The binder covered a long stretch of a bacterial nucleotidyltransferase domain-containing protein, running from the helices near the target's N-terminus to a tryptophan-bearing loop and the acidic residues beside it. The binder itself was a 72-residue minibinder with two helices.

Target sequence: MTDLIHRTALDLPPEEWKKYQPIQAILQRQSATHSQLERRRKQALRVARQAAELLRKEFDAKKVMLFGSLAIPGNFTLWSDIDLAVFGVPADRFYAAVAAITGLSAEFKVDLIDAETCKASLRDAIDQDGIAL

Starting binder sequence: SPFSKEEIKEMYKLYLQEYKFYEKYANSLKHNIKKAEGKDPARVRLLKNALKETEQEMANIAKILEALKKMM

Computed backbone of the complex, before any changes:
């Protein structure tokens, strides 16, 4: 959680508020937060693409879909998981695939689901908002 | 007030944007808590702490918005 220093300006005598420059402080904080979030989003997409490549090359995945907060504009946060759905990985190899992608990044939790056996409601969400990797 | 009417309106707009950002962030945390519950207790605890901090920030911003509204 970033420091919210400018909030204390409203606790100060009014003659000191201009010295604190609250509009500039708010704008600077918002810009830094936006930049941090965008850098993390780009890192998450890079990991997602690396996971998709691994799934195709090592596990013969036919298709890998990104879904969840990373796939929906405006929903990604600093605490978001990377949610992937895979098609074409045999059931007896699925948990080996989970193990392989778990090791790709220490910074992101990567959740892998088997799209061919998941609940219909989840499959509908992937079809509606998912992004092919 | 040491601020012009225009400055107070701009501060209100900026704080409202920040409130809405934290609101979306809190909703994402709630979703991820629900997904991790029963599966990963340590992650649930981490996410619940982040949610508590986020909700405190929203409450603080709400007080600031109320004060600015009275100054308009």
């Amino acid at each position: 959680m970033t420091d919210l220093i400018h909030r204390t300006a409203l606790d100060l005598p009014p003659e000191e508020w201009k010295k604190y420059q609250p509009i500039q402080a708010i704008l600077q904080r918002q810009s830094a937060t936006h930049s941090q979030l965008e850098r993390r989003r780009k890192q998450a997409l890079r990991v997602a693409r690396q996971a998709a490549e691994l799934l195709r090359k090592e596990f013969d995945a036919k298709k890998v879909m990104l879904f969840g907060s990373l796939a929906i504009p405006g929903n990604f946060t600093l605490w978001s998981d990377i949610d992937l759905a895979v098609f074409g990985v045999p059931a007896d190899r699925f948990y080996a695939a989970v193990a392989a992608i778990t090791g790709l990044s220490a910074e992101f939790k990567v959740d892998l689901i088997d799209a061919e056996t998941c609940k219909a409601s989840l499959r509908d969400a992937i079809d509606q908002d998912g992004i092919a990797l | 007030s040491p601020f012009s009417k225009e400055e107070i309106k701009e501060m209100y707009k900026l704080y409202l944007q920040e409130y809405k950002f934290y609101e979306k962030y809190a909703n994402s945390l709630k979703h991820n808590i629900k997904k991790a519950e029963g599966k990963d207790p340590a992650r649930v605890r981490l996410l619940k702490n982040a949610l508590k901090e986020t909700e405190q920030e929203m409450a603080n911003i709400a007080k600031i918005l109320e004060a600015l509204k009275k100054m308009m």

All structures and binding effects described here were computed, and none were measured. Each design was made by editing the parent, the best binder up to that point, and was compared with it.

E18W+I61W was predicted to impair binding severely. Binder E18 had formed a salt bridge with target R29, while I61 had no steady partner. The edits removed that charge and added bulky rings, and the complex could not be modelled reliably.

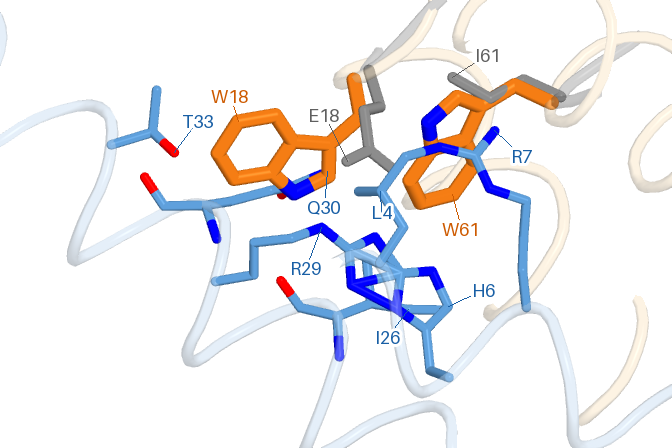
E18W+I61W laid onto the parent's pose near target H6 and R29, with old side chains gray, new ones orange and target residues blue. Throughout, dashed lines are the polar contacts of just the one model drawn; only those that persist from model to model count as bonds in the text.

With F21D+L29V, predicted affinity fell steeply. Binder F21 had rested against target T33, and L29 against target W79. Both replacements offered less nonpolar surface, a possible cause, but no dependable pose emerged.

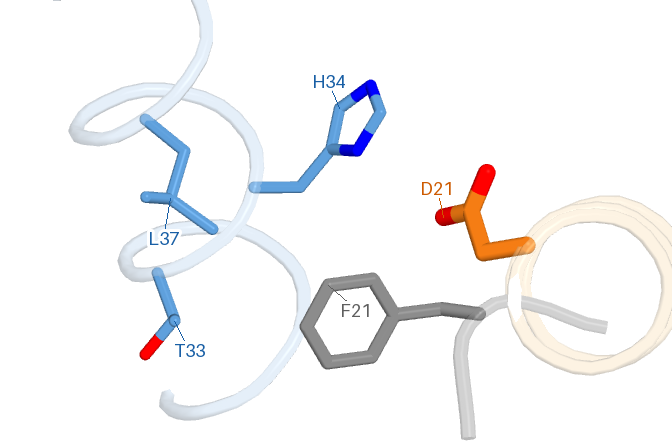
F21D beside target T33, H34 and L37.

E18R+K35R made the modelled interaction much weaker. Arginine at 18 may have been repelled by target R29. The other edit kept the positive charge with which K35 had engaged target D81, D83 and D111, but changed its shape. The binder's placement was too uncertain to say more.

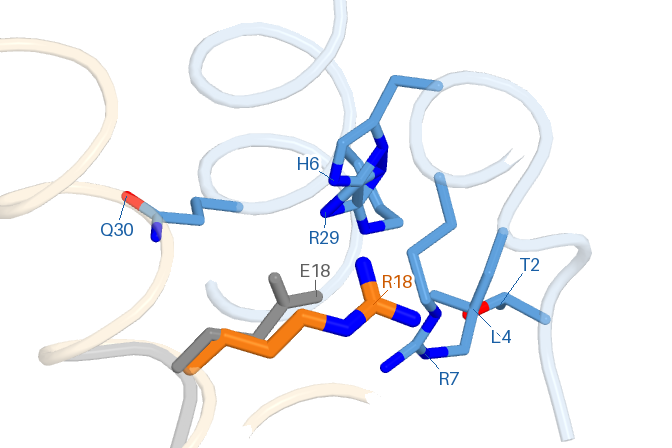
E18R laid onto the parent's pose near target H6 and R29.

S28E+A67K was predicted to boost binding greatly. Binder S28 had hydrogen-bonded to target T77, whereas the longer glutamate reached target S69 and S80. Where alanine had made no lasting contact, K67 lay against target W17 and hydrogen-bonded to the backbone of target L10. Lysine suits such a site, having a nonpolar stem and a polar tip, though either edit could have supplied the gain. This design became the parent.

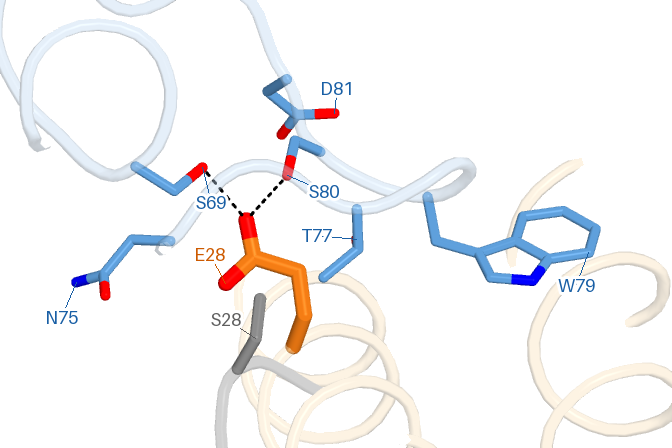
S28E among target S69, T77 and S80.

Predicted binding was weaker with L47M+N60S. Methionine at 47 still touched target W79, and serine at 60 gave up only a glancing contact with target L10. These small differences did not clearly explain the decline.

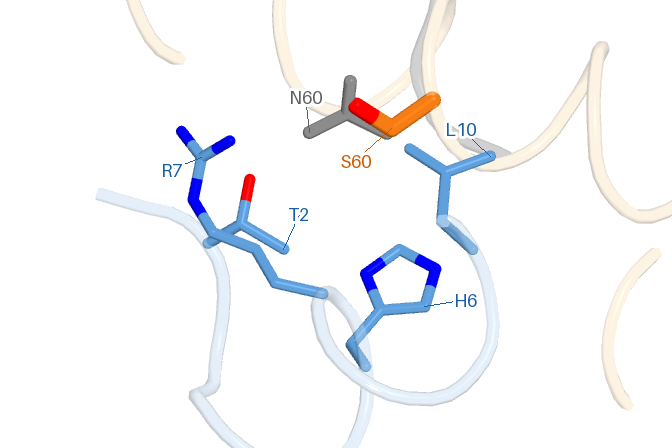
N60S near target H6 and L10.

F3D+Y15W sharply diminished predicted binding and left the pose unresolved. Binder F3 had nestled among target W17, K18 and P22, a largely nonpolar setting that probably suited aspartate poorly. Tryptophan may also have been too large where Y15 had met target H6 and I26.

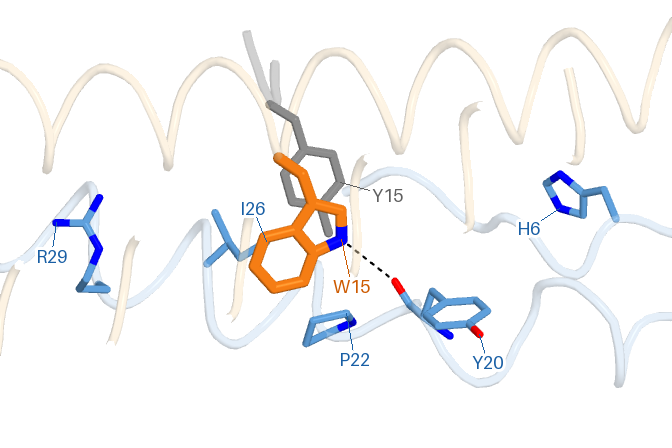
Y15W near target H6 and I26.

For E18K+L29F, predicted affinity dropped far below the parent's. A positive charge again replaced the partner of target R29, while a rigid ring replaced the leucine against target W79. With no trustworthy pose, either remained a possible cause.

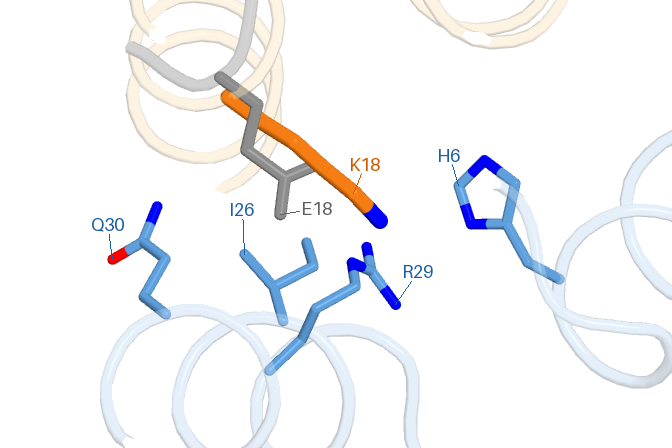
E18K laid onto the parent's pose near target R29 and Q30.

The modelled interaction also got much weaker with E10D+L29H. The shorter aspartate only grazed target I23, against which E10 had lain, and the salt bridge from binder E7 to target K18 disappeared. Histidine kept contact with target W79 but, being more polar than leucine, may have made a poorer partner.

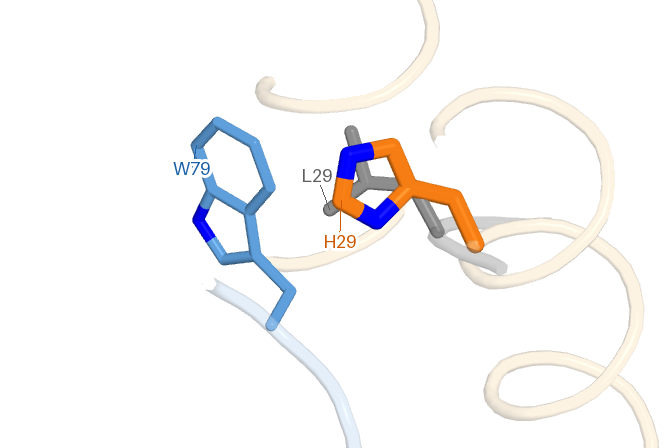
L29H beside target W79.

Y25Q+E57M was predicted to improve binding. Binder Y25 had spanned target T77, L78 and W79 and hydrogen-bonded to the L78 backbone, while glutamine touched only W79. Methionine at 57 traded a hydrogen bond to target T2 for packing against target H6. The contacts gave no clear reason for the gain, but both edits were carried forward.

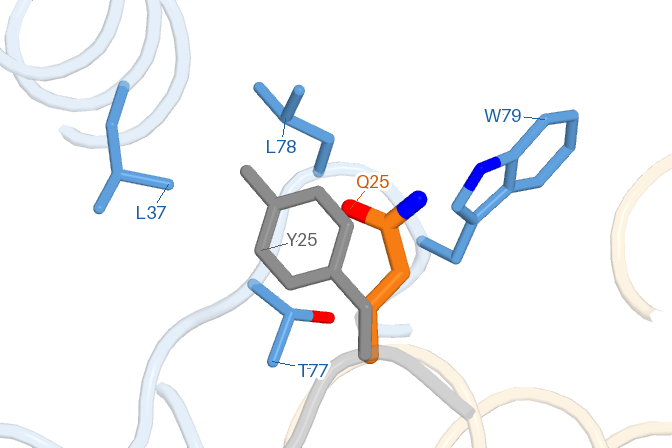
Y25Q near target T77, L78 and W79.

With Q25E alone, predicted affinity rose again. The side chain moved from target W79 to T77 and L78, restoring the hydrogen bond to the L78 backbone. A carboxylate is a good acceptor for a backbone NH, which may explain its advantage over glutamine. This design became the parent.

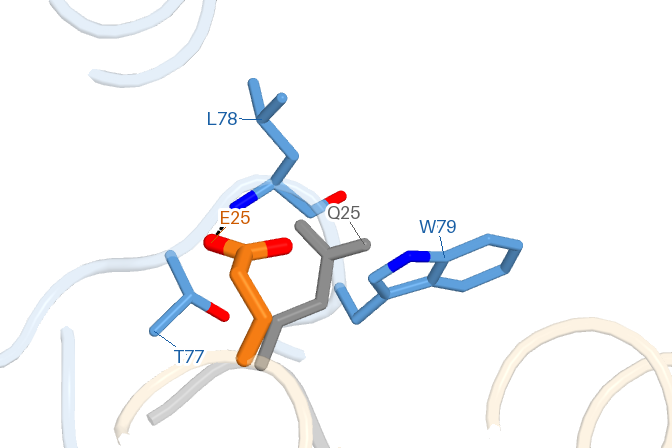
Q25E alongside target T77, L78 and W79.

N32H+L47K was predicted to diminish binding. Histidine at 32 hydrogen-bonded to target D81, where asparagine had bonded to the target W79 backbone. Lysine at 47 stayed against W79 and added a salt bridge to D81. However, binder K35 lost its own bridge to D81, and E25 lost its hold on target L78, so the new contacts may simply have displaced better ones.

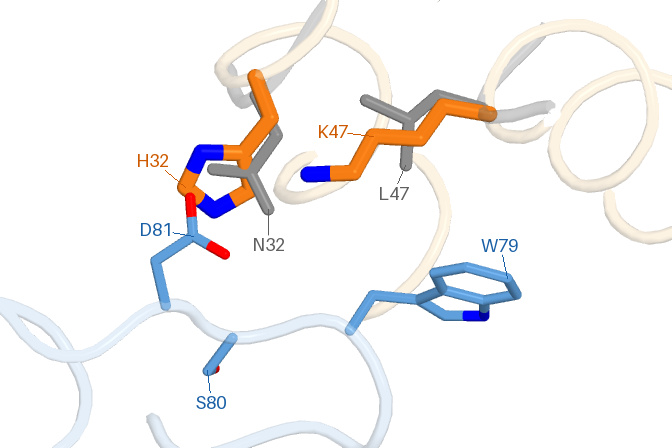
N32H+L47K around target W79, S80 and D81.

E28S+M57E left predicted binding essentially unchanged, and the parent was retained. Serine returned to target T77, giving up the hydrogen bond to S69, while glutamate at 57 hydrogen-bonded to target H6 instead of packing against D3 and H6. Unless these reversions offset each other, the earlier gains probably owed more to K67 and position 25.

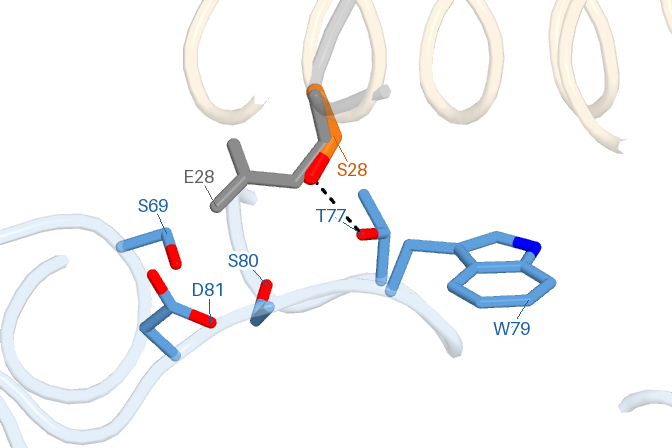
E28S near target S69, T77 and S80.

F3V+E18Y made predicted binding far weaker, and the binder shifted on the target. Valine touched target P14 and E15 but lost the contacts F3 had made with W17, K18 and P22. Tyrosine lay along target I26, L27 and Q30, without glutamate's hydrogen bond to H6 or salt bridge to R29. The new packing apparently could not make up for these losses.

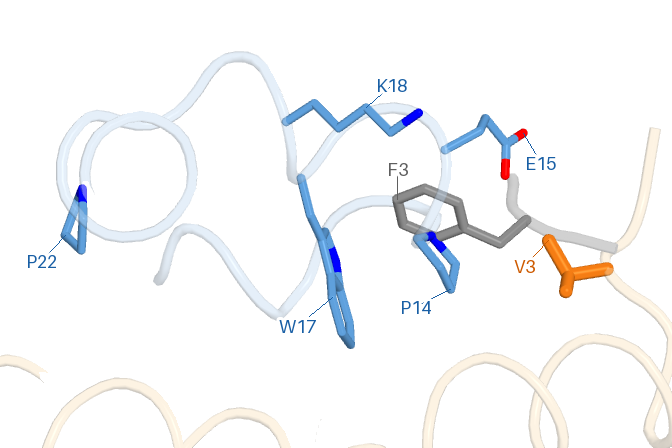
F3V near target P14, W17 and P22.

E18R+L29Y was predicted to impair binding heavily and gave no credible pose. Arginine presumably clashed electrostatically with target R29, and tyrosine may have crowded target W79. Every replacement of binder E18 had fared badly, although always alongside another edit.

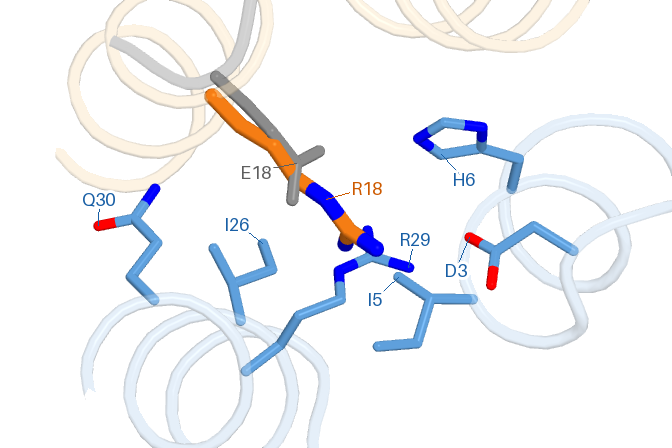
E18R laid onto the parent's pose near target H6, I26 and R29.

R43N by itself caused a large fall in predicted affinity. Binder R43 had formed a salt bridge with target D81 and lain against target K109, whereas the short, neutral asparagine held on to neither. This pointed to a need for reach and positive charge at the acidic end of the site.

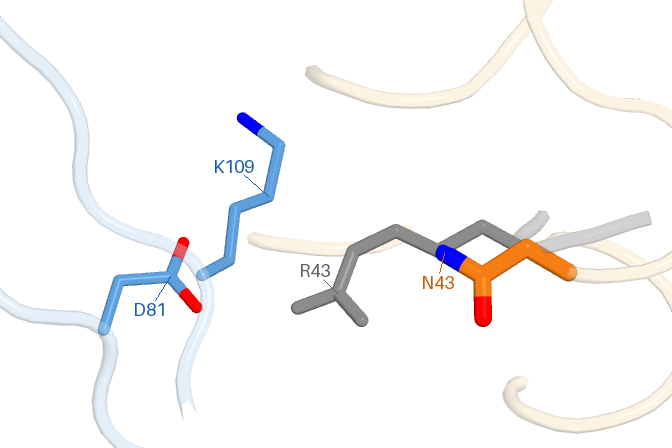
R43N near target D81 and K109.

The modelled interaction got weaker with P2L+L29I. Binder P2 had touched target P14 and E15 and made a backbone hydrogen bond to K18, but leucine found no stable contact. Isoleucine at 29 still met target W79. Losing proline's rigidity may have loosened the binder's N-terminus, as F3 also left target P14.

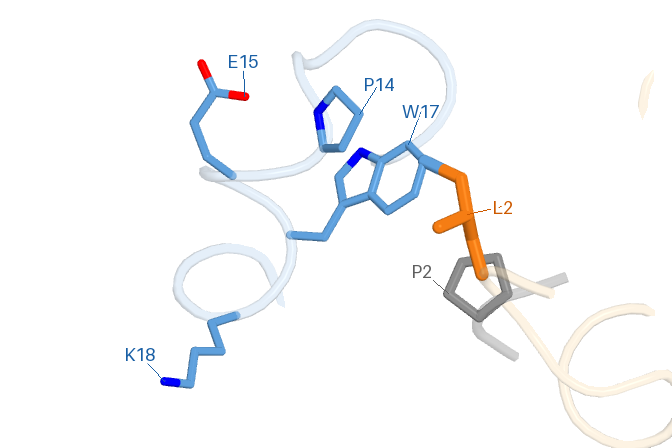
P2L near target P14, E15 and K18.

P2L+F21M likewise lowered predicted affinity. Leucine now touched target P14 and W17, and methionine kept phenylalanine's contact with target T33. Yet the backbone bond from position 2 to target K18 was again missing, as was the salt bridge from binder E7 to K18. This fitted a role for proline in positioning the N-terminus, without isolating it.

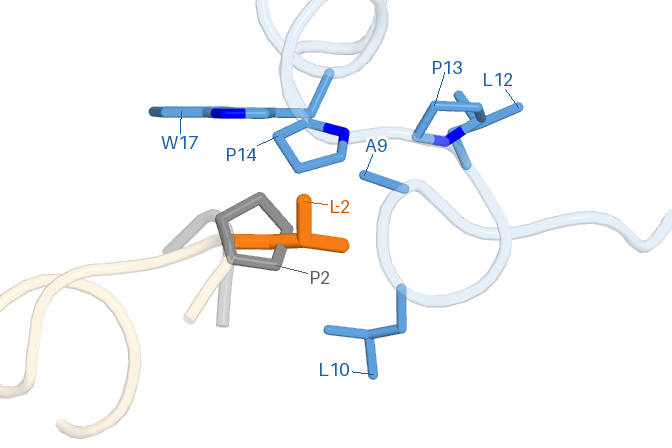
P2L near target P14 and W17, with the old binder laid onto the new pose.

The best design overall was the one produced by Q25E, which differed from the start by Y25E+S28E+E57M+A67K. Its predicted binding was much stronger than the starting binder's, and its interface was modelled with confidence.

Final binder sequence: SPFSKEEIKEMYKLYLQEYKFYEKEANELKHNIKKAEGKDPARVRLLKNALKETEQMMANIAKILEKLKKMM

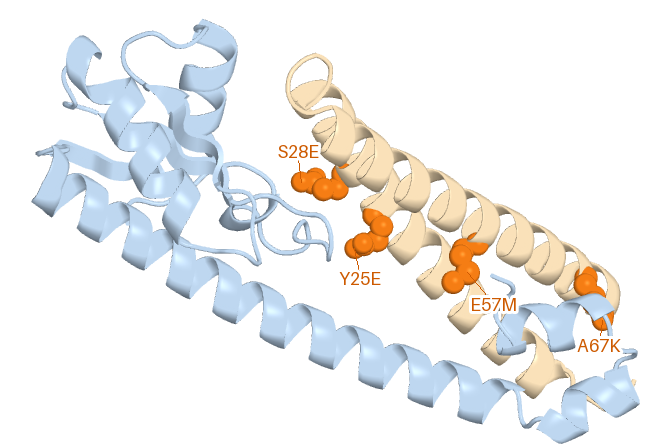
The final complex, with the target pale blue, the binder pale orange and the side chains that differ from the start as orange spheres.

The predictions favored a binder that matched the target's charges and covered its tryptophans. The clearest preferences, each shown by a lone edit, were for a long cation at binder position 43 facing target D81, and for glutamate over glutamine at 25 beside the target L78 backbone. Paired edits supported keeping E18 opposite target R29, P2 and F3 on the target's P14 to P22 patch, and L29 and L47 against target W79. Lysine at 67 appeared to suit target W17 and the nearby backbone, and K35 engaged the target's aspartate cluster throughout the start and final designs. Positions 28 and 57 seemed more tolerant. The predictions argued against positive or aromatic side chains at 18, small ones at 3, rings or beta-branching at 29, and new partners for target D81 that displace existing bonds.